# Interface mutations in a minibinder against a Hypocreomycetidae methyltransferase

The target is a methyltransferase from Hypocreomycetidae.

Target sequence: MIDIIYPLLSDDDTLTKDSALSKWSELLHDIFTKNGRPMDSALKYKDQLEEAGFVDVNIVKRKWPLNRWPKDPKHKQIGTWAQQNTLDALAALSLAVFTRPDGQGGLGWSKEEVEVFLTDVRKDIKNVNIHSYWPIWSVYATKPQ

Starting binder sequence: SMENLEEALRILRRSYRRVKRMIKFHEENVSMDSEEGREIYIMLIQAKIQTEQYIDFVESLMN

Computed backbone of the complex, before any changes:
């Protein structure tokens, strides 16, 4: 099972907590969680599988960069795809969920507030000095006996 | 609004169909013996999974 884990991370603090990109991924994670769809469920899969009697539970952790910041050609190409995939969905997804009323699982933002915010988010996505990635966990186990 | 959710779904579903076509093409035409072939496939699977998560979420808001 392969899952993408929210929010975005960086290993070298280049994705600062006050950046627009960090705020965007944290807001999405909070909204997903409030609506009963937590995007960090893979963090619990090992314990859940062990409780169900599975053995040899293995976790393969990958980092999927959000832009071309890695020097390694393999991860640089991953970053190209991740950047475009995120940019393609960014406005539609953010507009749809951030403008929902605060009491209805959204943030109560106006369309204009979302658009201003996304201008900064796009800059951060494209900024190769921000070494952001999606954590990807692949969890495998063996059924007992 | 419902209109924003519907627009988001249209865009997300279009992206999802595109990624699925690319995965099918890759499965039928590209060797998995090379590292490059496997890397492209993994990228496509990641894009599919992320788009599925977004679609599922937007759909859940349309109750």
């Amino acid at each position: 099972m392969i899952d993408i884990i929210y929010p975005l991370l960086s290993d070298d603090d280049t994705l600062t907590k006050d950046s627009a990109l960090s705020k965007w991924s944290e807001l999405l994670h909070d909204i997903f969680t409030k609506n009963g769809r937590p995007m960090d469920s893979a963090l619990k899969y090992k314990d859940q599988l062990e409780e169900a009697g599975f053995v040899d539970v293995n976790i393969v952790k990958r980092k999927w960069p959000l832009n071309r910041w890695p020097k390694d050609p393999k991860h640089k190409q991953i970053g190209t795809w991740a950047q475009q995939n995120t940019l393609d969905a960014l406005a539609a997804l953010s507009l749809a969920v951030f403008t929902r009323p605060d009491g209805q699982g959204g943030l109560g933002w106006s369309k204009e507030e979302v658009e201003v915010f996304l201008t900064d988010v796009r800059k951060d996505i494209k900024n190769v000095n921000i070494h952001s990635y999606w954590p990807i966990w692949s969890v495998y186990a063996t059924k007992p006996q | 609004s419902m209109e924003n959710l519907e627009e988001a779904l249209r865009i997300l579903r279009r992206s999802y169909r595109r990624v699925k076509r690319m995965i099918k093409f890759h499965e039928e035409n590209v060797s998995m013996d090379s590292e490059e072939g496997r890397e492209i496939y993994i990228m496509l699977i990641q894009a599919k999974i992320q788009t599925e998560q977004y679609i599922d979420f937007v759909e859940s808001l349309m109750n």

Every structure and binding outcome described here is computed, not measured.

## Around target Ala92, Leu93 and Asn85

Ala8Arg + Ala47Ser ranks about level with the starting design and is not kept. Binder Ala8 touches target Ala92, whereas Arg8 also reaches Leu95 and Ala96 but brings its positive charge near Lys111. Binder Ser47 meets target Trp64 and Trp81, where alanine has no consistent contact. Charge repulsion may offset the added packing.

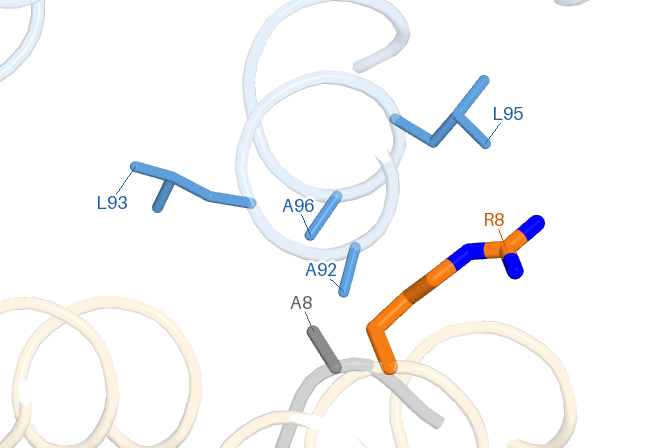
Ala8Arg, with the old side chain in gray, the new in orange, and target Ala92, Leu93, Leu95 and Ala96 in blue. Each close-up shows one of several predicted models, with close polar atoms joined by dashes; only those that persist from model to model count as bonds in the text.

Ser31Pro + Tyr54Arg leaves predicted binding essentially unchanged, so the starting design stays. Binder loop position 31 has no lasting target contact either way. Binder Arg54 still touches target Leu93 but loses the tyrosine's contact with Phe32 and hydrogen bond to Tyr6, suggesting that these are dispensable.

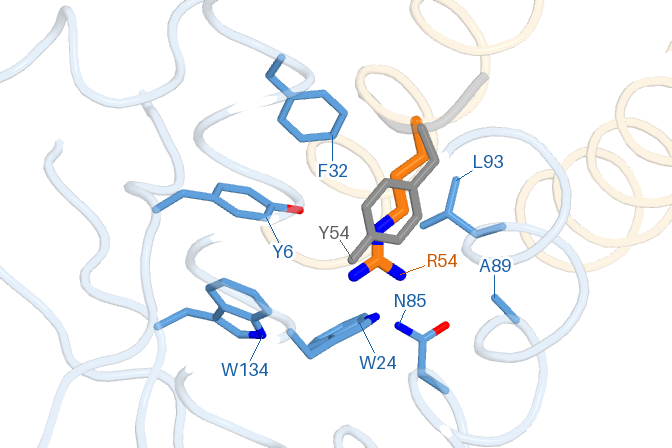
Tyr54Arg near target Tyr6, Phe32 and Leu93.

Ala47Thr + Gln50Val gives a predicted gain and becomes the best design so far. Binder Thr47 adds a hydrogen bond to target Trp81 and rests against Asn85. Binder Val50 retains contact with target Ile4 while giving up glutamine's hydrogen bonds to Tyr6 and Asn85. Compact, branched side chains may suit this partly nonpolar surface, although neither mutation is tested alone.

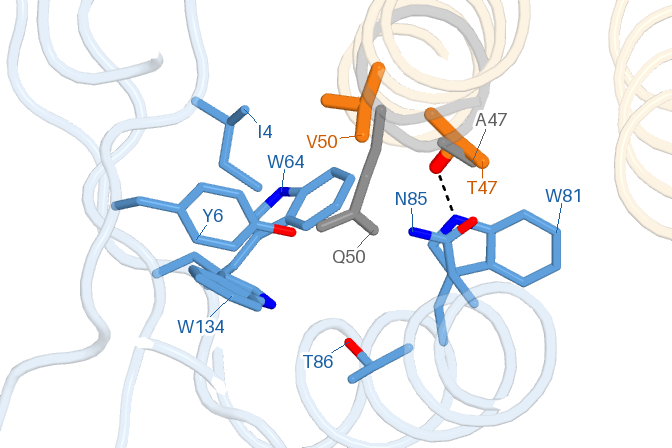
Ala47Thr + Gln50Val with target Ile4, Tyr6, Trp81 and Asn85.

With Met22Arg + Thr47Leu, the modelled interaction gets much stronger, and both mutations are carried forward. Binder Leu47 trades threonine's hydrogen bond for packing against target Trp64 and Trp81, still touching Asn85. Binder Arg22, like the methionine, lies against target Trp81. Burial of leucine beside the aromatic rings and a cation–π attraction from arginine could each contribute.

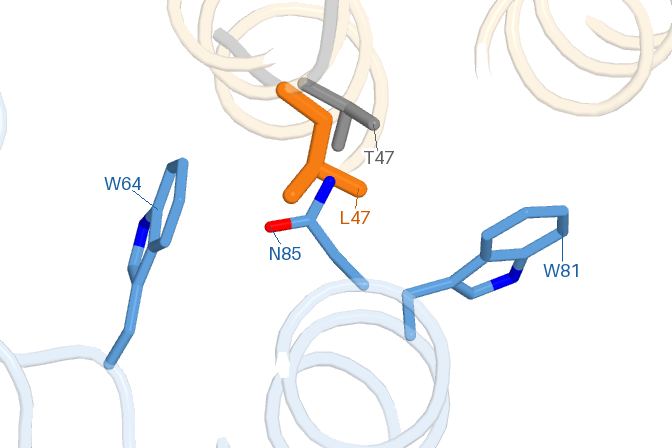
Thr47Leu beside target Trp64, Trp81 and Asn85.

## Along the target surface from Lys74 to Thr99

Leu44Asp + Val58Ala ranks far worse than the best design so far and is dropped. Binder Leu44 touches target Trp81, but Asp44 has no stable partner. Shortening binder Val58 removes its contact with target Ala96, leaving only a glancing approach to Leu93. The loss of nonpolar packing at either site could be responsible.

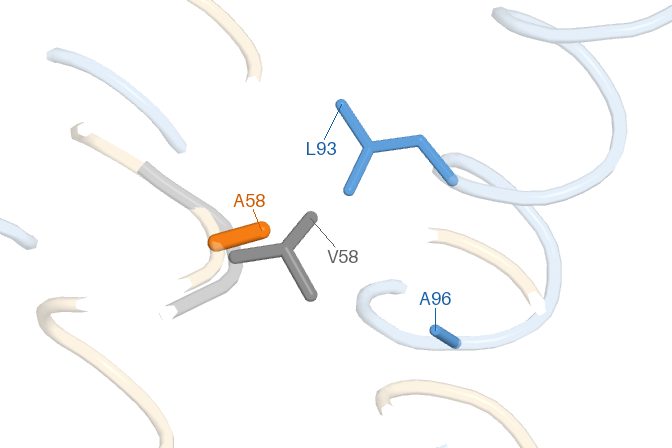
Val58Ala with target Leu93 and Ala96.

Asn4Met + Arg18Lys + Val58Met brings a large predicted loss and is set aside. Binder Lys18 keeps neither arginine's salt bridge to target Asp88 nor its contacts with Trp81 and Gln84, despite having the same charge. Binder Met4 loses the hydrogen bond to target Thr99, and binder Met58 shifts from target Ala96 to Val97. The missing polar links plausibly account for part of the loss.

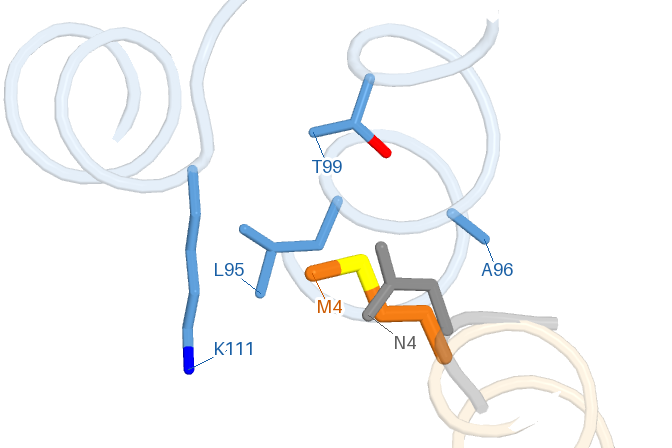
Asn4Met near target Leu95, Thr99 and Lys111.

Under Glu39Asp + Leu44Phe, predicted affinity holds about steady, and neither mutation is adopted. Binder Asp39 preserves glutamate's salt bridge to target Arg62 and adds one to Lys74. Binder Phe44 meets target Trp81 as leucine does. Both mutations conserve side-chain character, which may explain the tie.

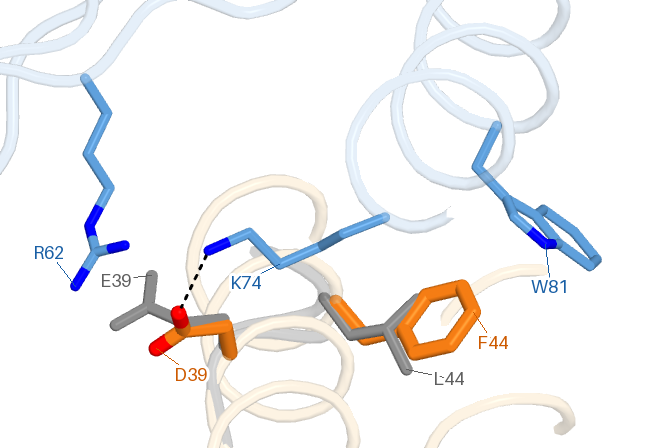
Glu39Asp + Leu44Phe with target Arg62, Lys74 and Trp81.

For Ile42Gln + Thr51Tyr, predicted binding is weaker, and the variant is discarded. Binder position 42 only grazes the target before and after. Binder Thr51 hydrogen-bonds to target Asn85, while Tyr51 presses against that residue and bonds to its backbone. The larger ring may displace its surroundings, since binder Arg18 loses target Trp81 and Gln84, and binder Glu39 loses its salt bridge to target Arg62.

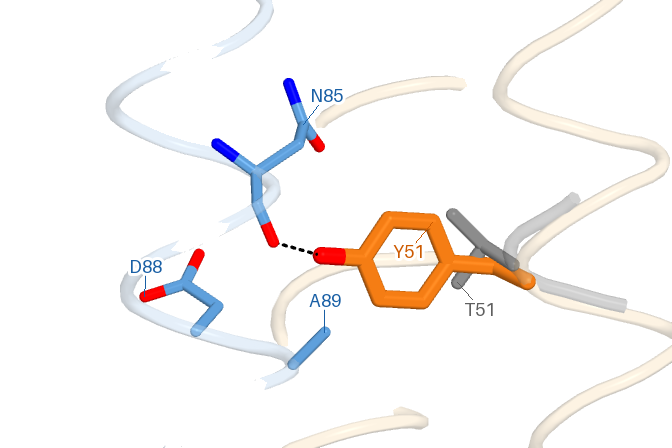
Thr51Tyr beside target Asn85, Asp88 and Ala89.

## The target's strands and the neighbouring Ile78 patch

Met43Phe + Tyr54Arg ranks better and becomes the best design so far. Binder Phe43 keeps methionine's contacts with target Trp64, Ile78 and Trp81 and extends to Ala82. Binder Arg54 retains target Leu93 but gives up Tyr6 and Ala89. Because Tyr54Arg appears earlier in a neutral variant, aromatic packing by Phe43 is the likelier cause, though the backgrounds differ.

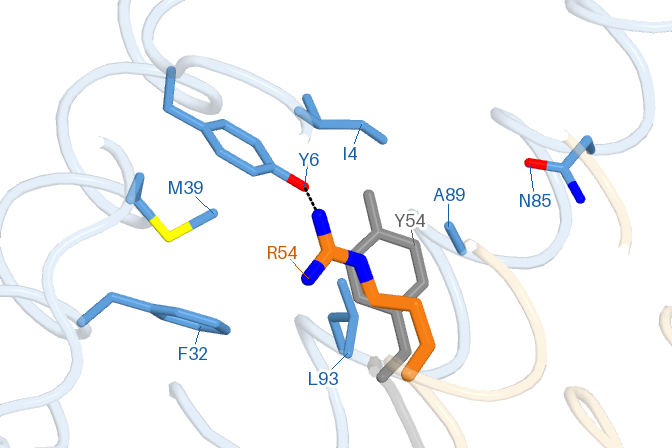
Tyr54Arg among target Tyr6, Asn85, Ala89 and Leu93.

With Glu39Asp + Gln46Glu + Ile49Glu, predicted affinity rises, and all three are retained. Binder Glu46 keeps glutamine's contacts with target Ile2, Trp64 and Ser138, adding a salt bridge to Arg62 and a hydrogen bond to Tyr140. Binder Asp39 gains a salt bridge to target Lys74, while binder Glu49 touches target Ile2 as isoleucine does. Pairing acids with the target's basic residues probably helps.

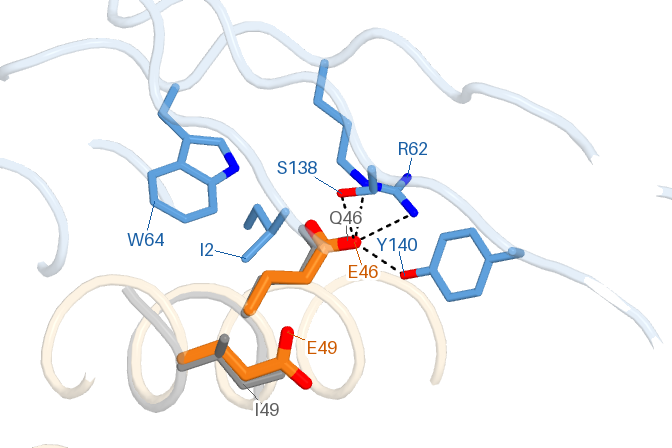
Gln46Glu + Ile49Glu with target Ile2, Arg62, Ser138 and Tyr140.

Asn4Ala + Ile40Trp weakens the modelled interaction and is not kept. Binder Ala4 touches target Ala96 instead of Leu95 and lacks asparagine's hydrogen bond to Thr99. Binder Trp40 exchanges target Lys74 for Trp81. The salt bridge from binder Glu7 to target Lys111 also disappears, so looser anchoring of the binder's first helix may contribute.

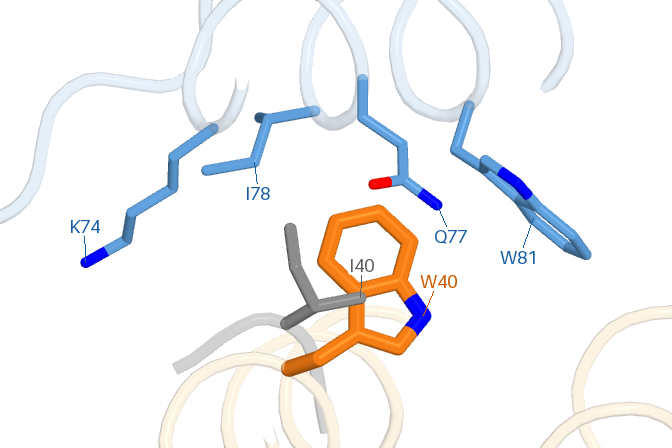
Ile40Trp near target Lys74, Gln77, Ile78 and Trp81.

After Val19Tyr + Glu46Trp, predicted affinity falls sharply, and the best design so far stands. Binder Tyr19 hydrogen-bonds to target Asn85, which valine scarcely reaches. Binder Trp46 finds target Asp3, Ile5, Trp134 and Ile136 but forfeits glutamate's bonds to Arg62, Ser138 and Tyr140. Binder Glu49 also comes near the like-charged target Asp3. The new packing seems a poor substitute for the polar network.

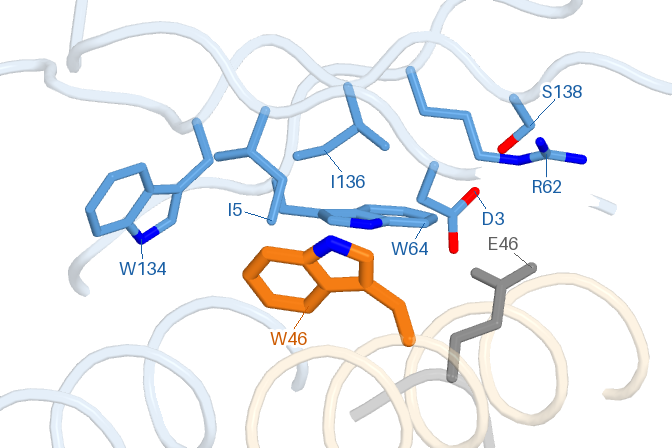
Glu46Trp among target Asp3, Arg62, Trp64 and Trp134.

Glu7Ile + Ile40Val + Glu46Ser yields a predicted loss and is rejected. Binder Ile7 still touches target Leu95 but cannot form a salt bridge with Lys111. Binder Val40 loses target Ile78 and only brushes Lys74 and Gln77, while binder Ser46 retains just target Trp64. Each mutation removes interactions, so the cost cannot be assigned to one.

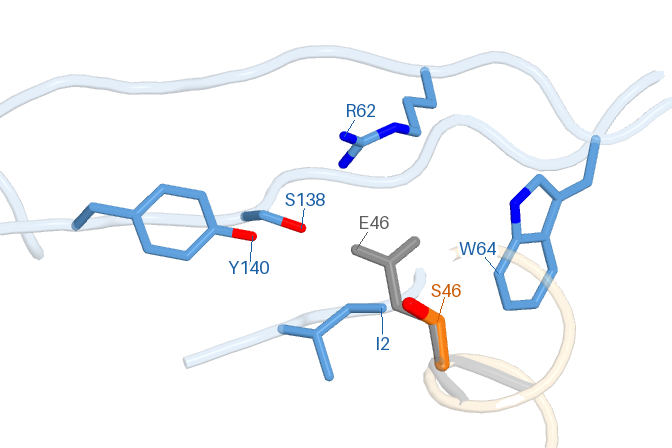
Glu46Ser with target Arg62, Trp64, Ser138 and Tyr140.

## The target helix bearing Ala92 and Ala96

Ala8Trp + Leu47Phe + Gln53Trp ranks worse and is not adopted. Binder Trp8 spreads beyond target Ala92 to Leu93, Ala96 and Val97, and binder Phe47 adds target Trp81. However, binder Trp53 loses glutamine's hydrogen bond to the backbone of target Ile2, and binder Asn4 and Glu7 lose their bonds to target Thr99 and Lys111. The extra bulk may shift how the binder sits.

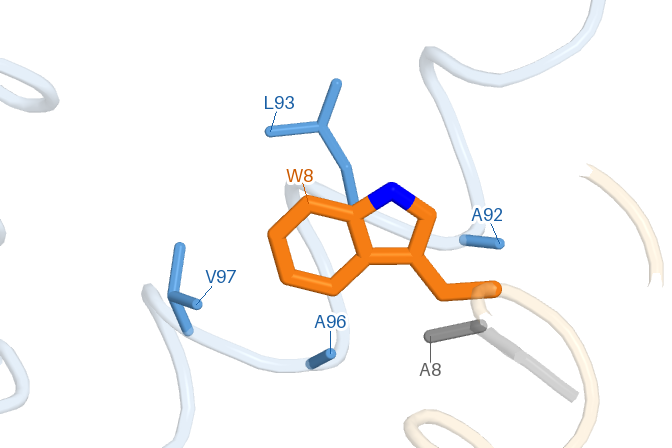
Ala8Trp beside target Ala92, Leu93, Ala96 and Val97.

Ala8Gln + Glu36Gln + Ile42Gln roughly ties with the best design so far and does not replace it. Binder Gln8 adds contact with target Ala91, binder Gln36 stays against target Lys74, and binder Gln42 turns a marginal contact with target Tyr140 into a hydrogen bond. These additions may be cancelled by binder Asn4 losing target Leu95 and its bond to Thr99.

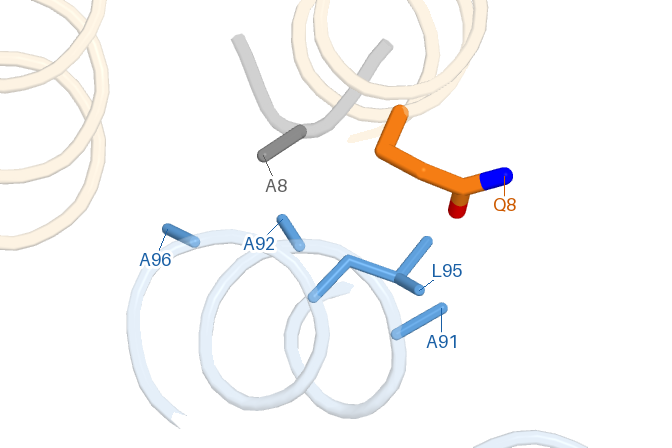
Ala8Gln with target Ala91, Ala92, Leu95 and Ala96.

With Asn4Val + Ala8Val, predicted binding is weaker, and neither mutation is kept. Binder Val4 still meets target Leu95 but lacks the hydrogen bond to Thr99. Binder Val8 adds target Leu95 and Ala96, yet binder Glu7 and Ile11 lose target Leu95 and Ala91, respectively. The added packing apparently fails to compensate.

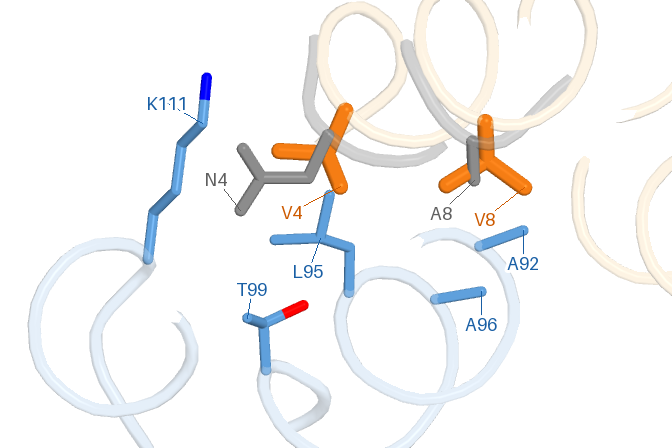
Asn4Val + Ala8Val near target Ala92, Leu95, Ala96 and Thr99.

## The whole interface

The best design overall ranks far better than the start and carries Met22Arg + Glu39Asp + Met43Phe + Gln46Glu + Ala47Leu + Ile49Glu + Gln50Val + Tyr54Arg. Its interface is predicted with confidence.

Final binder sequence: SMENLEEALRILRRSYRRVKRRIKFHEENVSMDSEEGRDIYIFLIELKEVTEQRIDFVESLMN

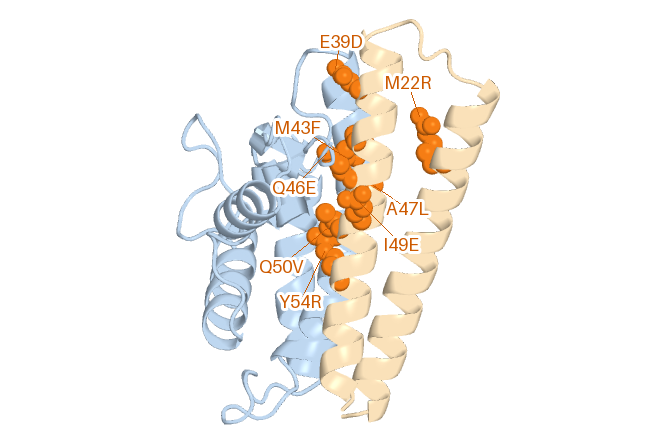
The final complex, with the target in pale blue, the binder in pale orange and side chains that differ from the start as orange spheres.

The predictions favor a nonpolar centre, with binder Ile40, Phe43, Leu47 and Val50 covering target Ile4, Trp64, Ile78 and Trp81. Beside it they favor acids: binder Glu46 facing target Arg62, Ser138 and Tyr140, and binder Asp39 facing target Lys74. On the binder's first helix, they favor keeping Asn4, Glu7 and Arg18 as polar partners for target Thr99, Lys111 and Asp88, respectively. Alanine suffices at binder position 8, where no variant with a larger residue ranks better.

Because mutations are always combined, these preferences are inferences. The predictions disfavor variants that replace binder Asn4 with a nonpolar residue, exchange Glu46 for tryptophan or serine, trim Ile40 or Val58, put an acid at position 44, or enlarge Thr51 to tyrosine.